Student: The target is a polyketide cyclase/dehydrase/lipid transport protein from Pseudonocardiaceae.

Its sequence is: MIGISSRVDDVVSFYRALEESDRPRAYFEFVDVEGWVDEGARALYETVEHEGELIAIRQIELPSAGGVHRYSWRRMEDAFGGLTDEPIDPHEDPVKPIPREAFVEVWNSLPHEV

The starting nanobody, numbered sequentially along the chain, is: QLQLVESGGGLVQAGGSLRLSCTASGSTGQMGWFRQGPGKEREFVAYIFRFLGSGFYADSVKGRFTISRDNAKNTLYLQMNSLKSEDTAVYYCAASGGAGGRFPRVWGKGTRVTVSS

Tutor: Every structure and binding outcome here comes from prediction, and nothing has been measured.

Student: What does F56→Y do to the binder?

Tutor: F56 rests against the target's loop residues F80 and G81. Predicted affinity stays about level, so the starting design remains our template, the best design so far. Tyrosine keeps those contacts, reaches the target's A79, and hydrogen bonds to its E77 and G81 backbone. The new bonds may only repay the cost of taking the hydroxyl out of water.

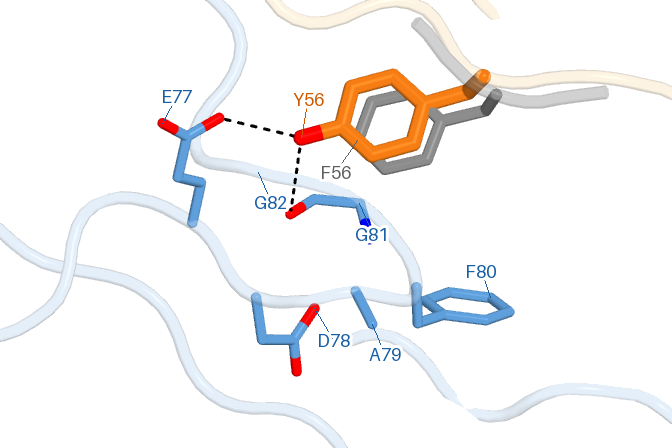
F56→Y beside target residues E77, F80 and G81, with the old side chain gray, the new one orange and the target's residues blue. The close-ups each come from a single predicted structure, whose polar contacts are dashed; the description keeps to bonds found in a majority of the models.

Student: The binder's P104 lies against the target's W36. What about P104→R?

Tutor: That is a large predicted loss, and the variant has no reliable placement on the target. A long, charged side chain may not fit where the compact proline sits.

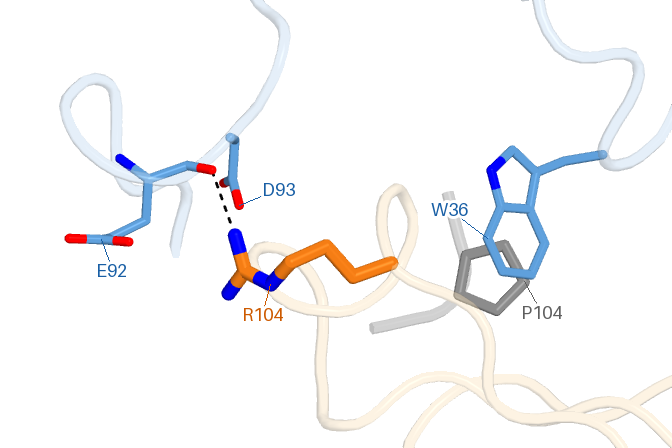
P104→R with target residues W36, E92 and D93.

Student: And Y47→V, where the tyrosine makes no consistent contact with the target?

Tutor: The variant is a far poorer predicted binder, with no trustworthy binding arrangement. Direct contacts don't explain this, though the ring may support neighbouring parts of the nanobody.

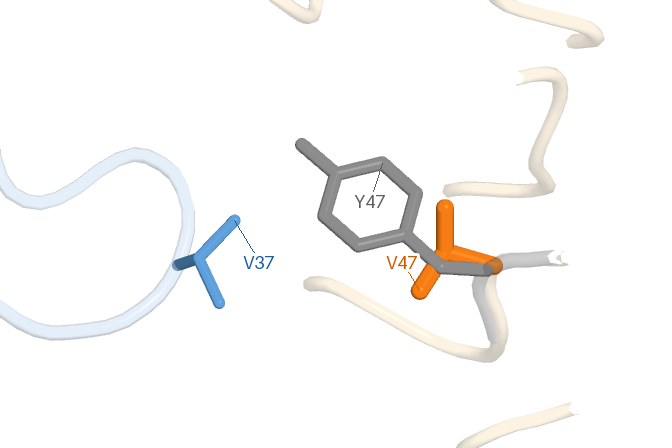
Y47→V near the target's V37.

Student: The binder's G97 only grazes the target's E86 and D93. How does G97→Q fare?

Tutor: Predicted affinity falls sharply, and the complex becomes uncertain. Glycine needs little room and allows unusual backbone angles, either of which this binder loop may depend on.

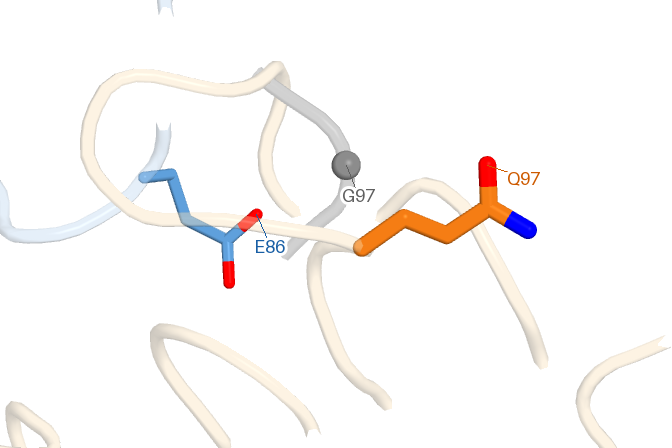
G97→Q near the target's E86.

Student: What happens with F103→Y? The phenylalanine touches the target's W36 and P94.

Tutor: The modelled interface improves, and this variant becomes the template. Y103 now lies against the target's F30 and E34. The binder's G98 gains a backbone hydrogen bond to target T84, while its Q30 loses one to target E86. The hydroxyl may favor a different seating of the ring, with adjustments spreading beyond it.

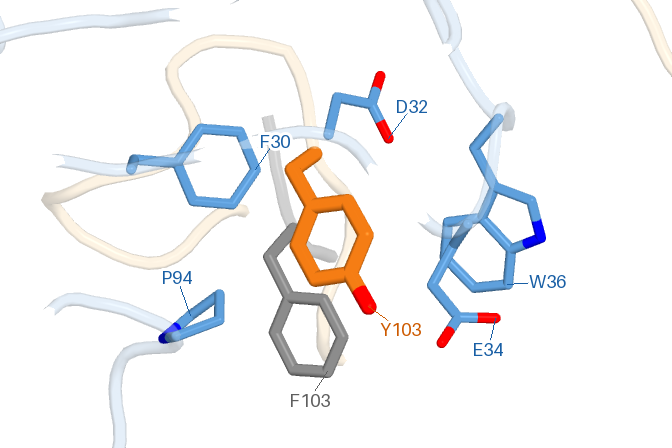
F103→Y among target residues F30, E34, W36 and P94.

Student: In this template, A99 sits against the target's Y45 and D93. What does A99→L give?

Tutor: A predicted loss. Leucine contacts the target's F30, Y45 and P94 and makes a backbone hydrogen bond to Y45, but the binder's F51 loses its backbone bond to target D85. Extra bulk here may shift the binder enough to disturb another part of the interface.

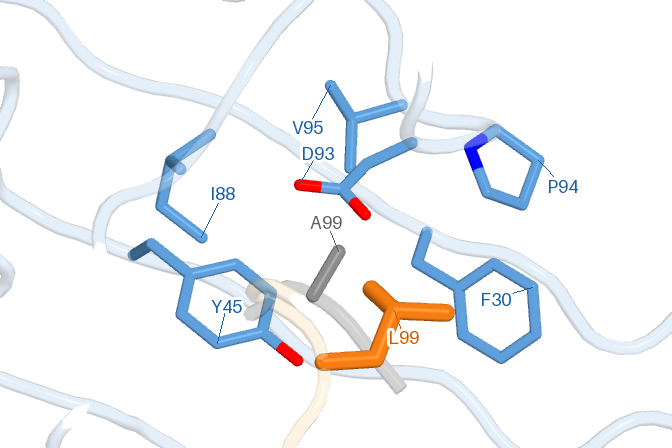
A99→L among target residues F30, Y45, D93 and P94.

Student: How about S96→N? The serine has only a glancing contact with the target's E86.

Tutor: Predicted affinity drops steeply, and no dependable complex emerges. Asparagine is larger and might crowd the binder's own loop, but the target contacts offer no explanation.

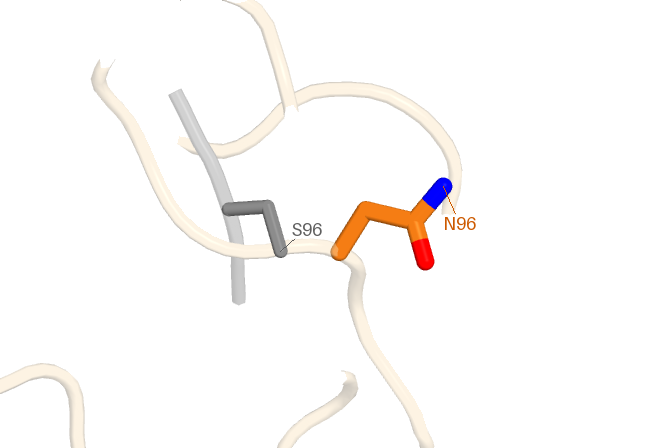
A close view of S96→N in the binder.

Student: The binder's L52 leans on the target's E77. What follows from L52→V?

Tutor: A large predicted loss, with the binder's position left unresolved. Both residues are hydrophobic, but valine is shorter and branches next to the backbone, so it may lack the reach or distort the loop.

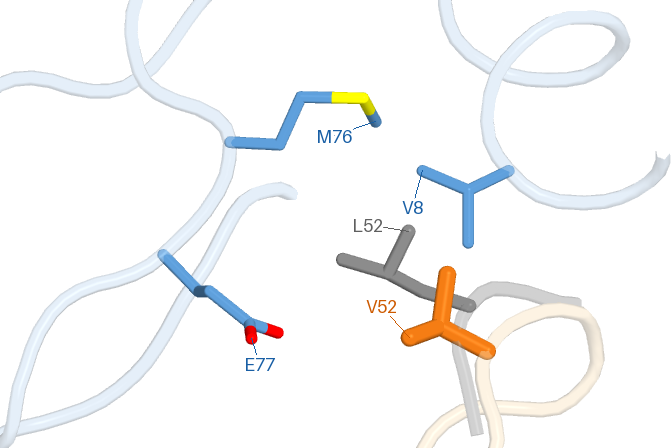
L52→V with target residues V8, M76 and E77.

Student: And G98→Y, where the glycine backbone hydrogen bonds to the target's T84?

Tutor: The modelled interface deteriorates badly. Tyrosine lies along the target's E92, D93 and P94, and the bond to T84 passes to the binder's G100. The binder's A99 also loses touch with target Y45 and D93. The loop appears to rearrange around the ring, at a cost the new contacts don't cover.

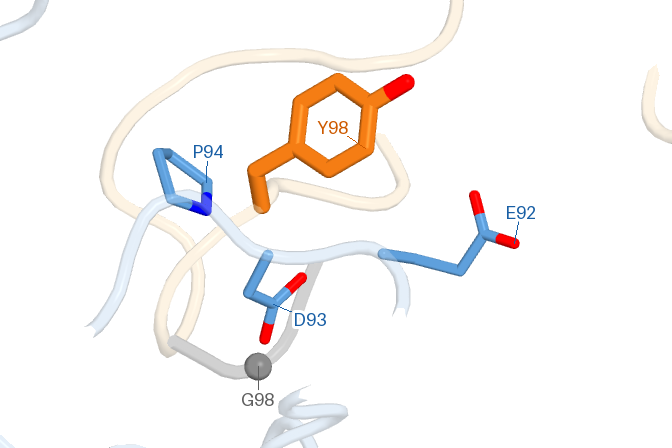
G98→Y beside target residues E92, D93 and P94.

Student: The binder's F49 covers the target's G81, G82 and D85. What does F49→T do?

Tutor: It makes a poorer predicted binder. Threonine touches and hydrogen bonds to the target's E77 but gives up the ring's contacts. It is probably too short to span this target loop.

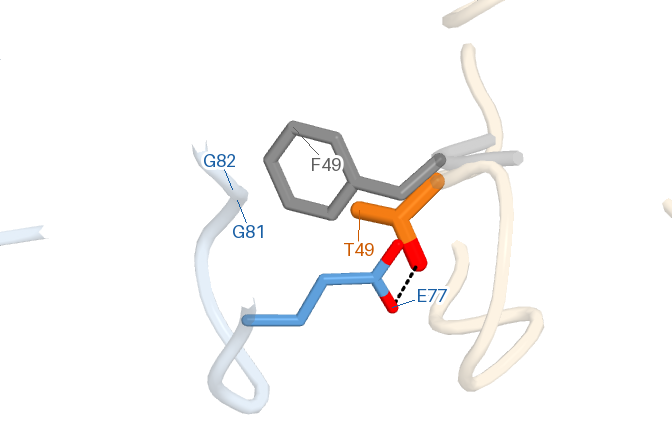
F49→T with target residues E77, G81 and G82.

Student: What about R50→E? The arginine makes a backbone hydrogen bond to the target's D85.

Tutor: Predicted affinity falls. Glutamate puts a negative charge against D85, and the neighbouring binder residue F51 loses its backbone bond to that aspartate. Repulsion from this acidic loop likely outweighs the packing gained elsewhere.

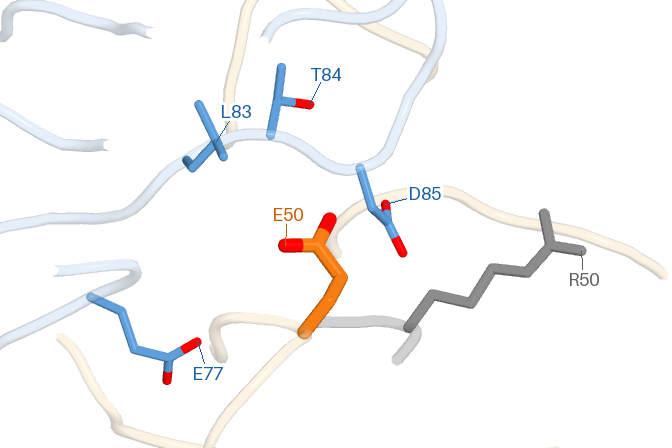
R50→E near target residues E77, T84 and D85.

Student: Back at the binder's P104, which still touches the target's W36, how does P104→L turn out?

Tutor: It is a far poorer predicted binder, with no convincing fit to the target. Uncharged leucine fares like arginine, which suggests that size matters more than charge here.

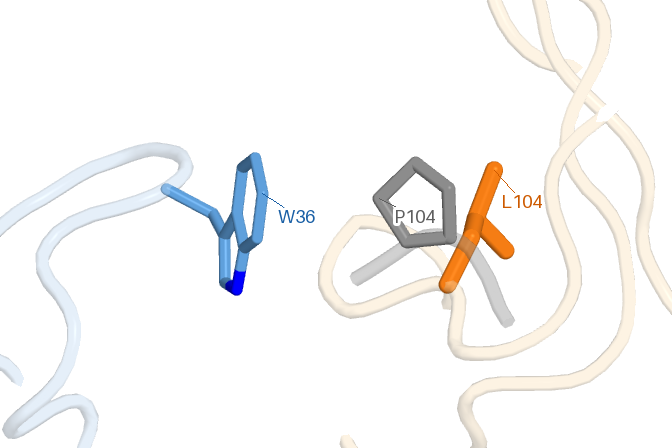
P104→L beside the target's W36.

Student: The binder's T28 just brushes the target's E86. What comes of T28→V?

Tutor: Predicted affinity is essentially unchanged, and the template keeps threonine. Valine is equally peripheral. The binder's R105 loses its contact with target E92 and its salt bridge to D93, apparently at little cost.

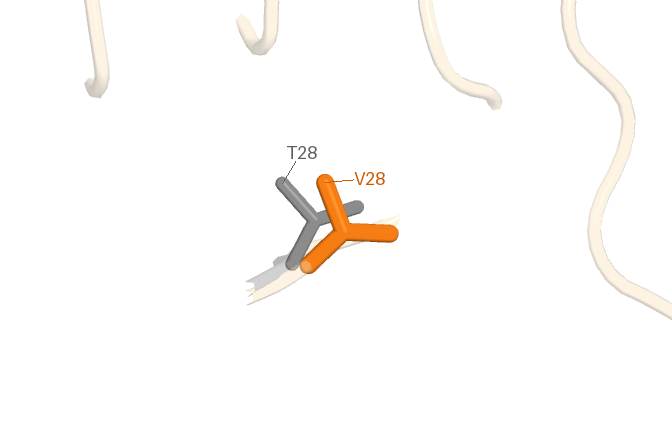
A close view of T28→V in the binder.

Student: And S96→G, removing the side chain that skims the target's E86?

Tutor: That is a predicted gain, and it joins Y103 in the template. Glycine itself hardly meets E86. However, the binder's Q30 gains a backbone hydrogen bond to target D85, and its F49 picks up target L83 and T84, while some contacts go, including the bond from binder G98 to T84. Given the asparagine result, extra room or backbone freedom probably helps the loop settle.

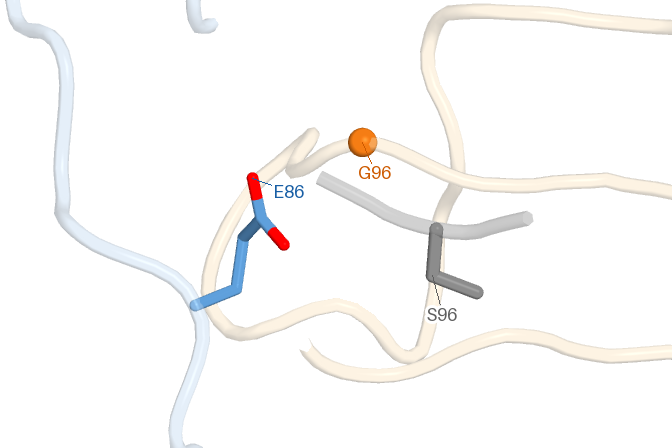
S96→G near the target's E86.

Student: The binder's F49 now lies along the target's G82, L83, T84 and D85. What does F49→R give?

Tutor: Predicted affinity rises, so the template takes this change too. Arginine forms a salt bridge with the target's E77 and hydrogen bonds to the backbone of its M76 and L83, while still resting on G82 and D85. The binder's G29 and Q30 lose backbone bonds. Arginine seems to supply the reach that threonine lacks, plus a charge suited to this acidic loop.

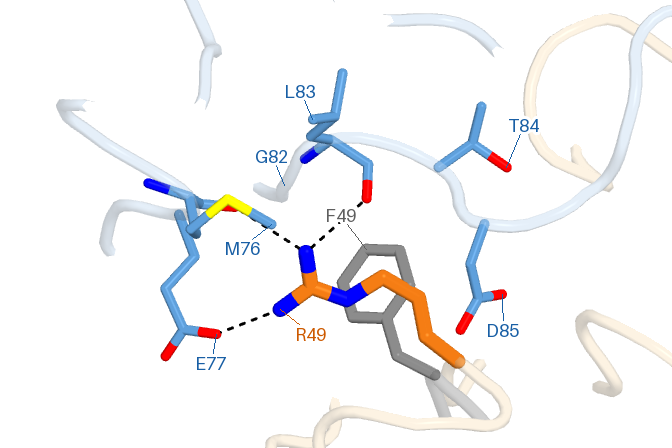
F49→R among target residues M76, E77, G82, L83 and D85.

Student: What about F56→N? In this template the ring contacts the target's E77, F80 and G81.

Tutor: The modelled interface deteriorates severely. Asparagine hydrogen bonds to the backbone of target F80, but the ring's packing disappears, as does the bond from binder S54 to target E77. A small polar group apparently cannot replace a broad, flat face.

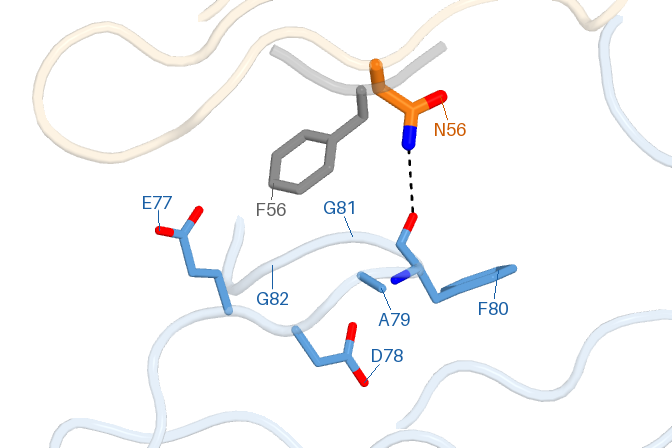
F56→N beside target residues E77, F80 and G81.

Student: The binder's F51 touches the target's M1 and D85, with a backbone hydrogen bond to D85. How does F51→I fare?

Tutor: It brings a large predicted loss. The backbone bond survives, but the packing against both residues is gone. Isoleucine is also hydrophobic, so the ring's shape and reach are probably what count.

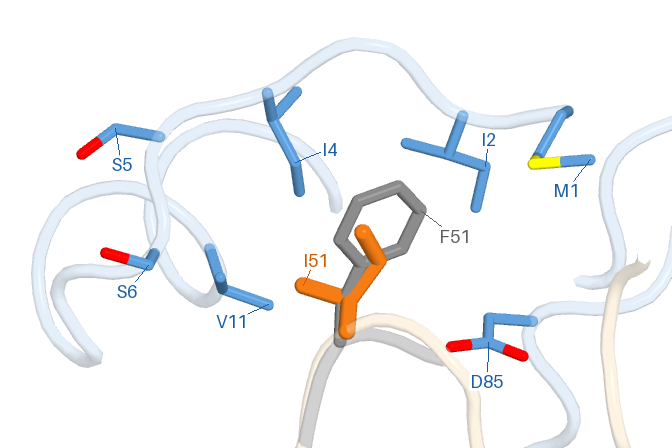
F51→I with target residues M1, V11 and D85.

Student: And F56→R, replacing that same ring on the target's E77, F80 and G81?

Tutor: Predicted affinity falls a long way. Arginine keeps contact with F80 and forms a salt bridge to the target's D38, but the binder's Y103 loses target F30 and E34. Of the replacements tried, only tyrosine is tolerated, which points to a need for an aromatic ring.

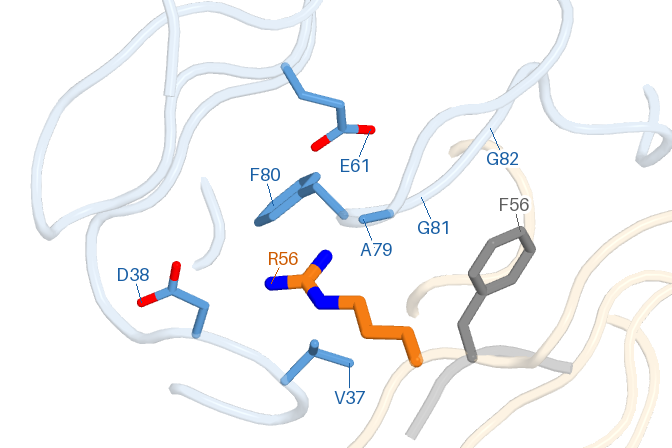
F56→R among target residues D38, F80 and G81.

Student: What does P104→A do, where the proline meets the target's W36?

Tutor: It makes a better predicted binder and is carried forward. Alanine has no lasting target contact itself. Elsewhere, the binder's G29 and Q30 regain backbone bonds to target E86 and D85, respectively, and its Y47 meets target G81, although Q30's bond to E86 and some packing are lost. A small residue may let the binder settle where leucine and arginine would crowd it, though those changes belong to earlier templates.

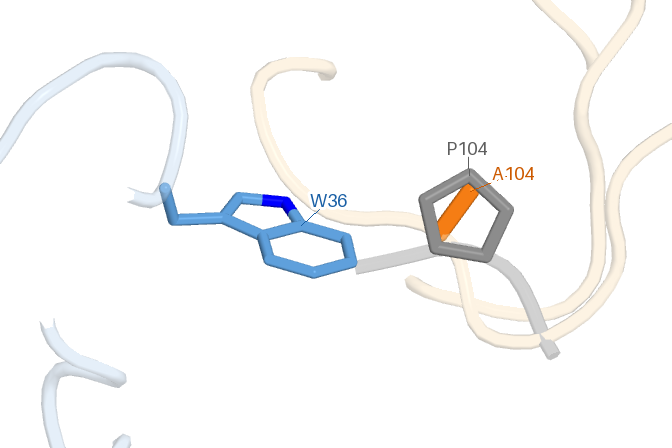
P104→A beside the target's W36.

Student: Which design is best overall?

Tutor: The one combining F49→R, S96→G, F103→Y and P104→A. It is a far better predicted binder than the start, and its interface is modelled with confidence.

Its sequence is: QLQLVESGGGLVQAGGSLRLSCTASGSTGQMGWFRQGPGKEREFVAYIRRFLGSGFYADSVKGRFTISRDNAKNTLYLQMNSLKSEDTAVYYCAAGGGAGGRYARVWGKGTRVTVSS

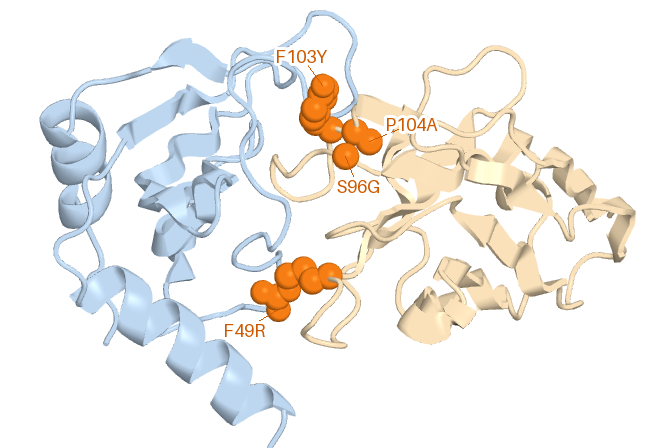
The whole final complex, with the target pale blue, the binder pale orange and the side chains that differ from the start as orange spheres.

Student: So what does this target want from a binder?

Tutor: The predictions favor a close fit along the target's acidic loop from M76 to E86. The binder's long, positive R49 pairs with E77 there, its S54 hydrogen bonds to the same residue, and its G29, Q30, R50 and F51 make backbone bonds to D85 or E86. Aromatic rings are preferred at binder positions 47, 51 and 56. Leucine suits position 52, where it reaches the target's V8, V11 and M76.

Around the target's F30, W36, Y45 and P94, the predictions favor tyrosine at binder position 103, set in a loop rich in small residues: glycine at 96, 97 and 98, and alanine at 99 and 104.

They argue against adding bulk at those small positions, putting a negative charge at 50, shortening 49 or 52, or removing the aromatic rings. A new hydrogen bond or salt bridge is not enough for a predicted gain if the surrounding fit suffers.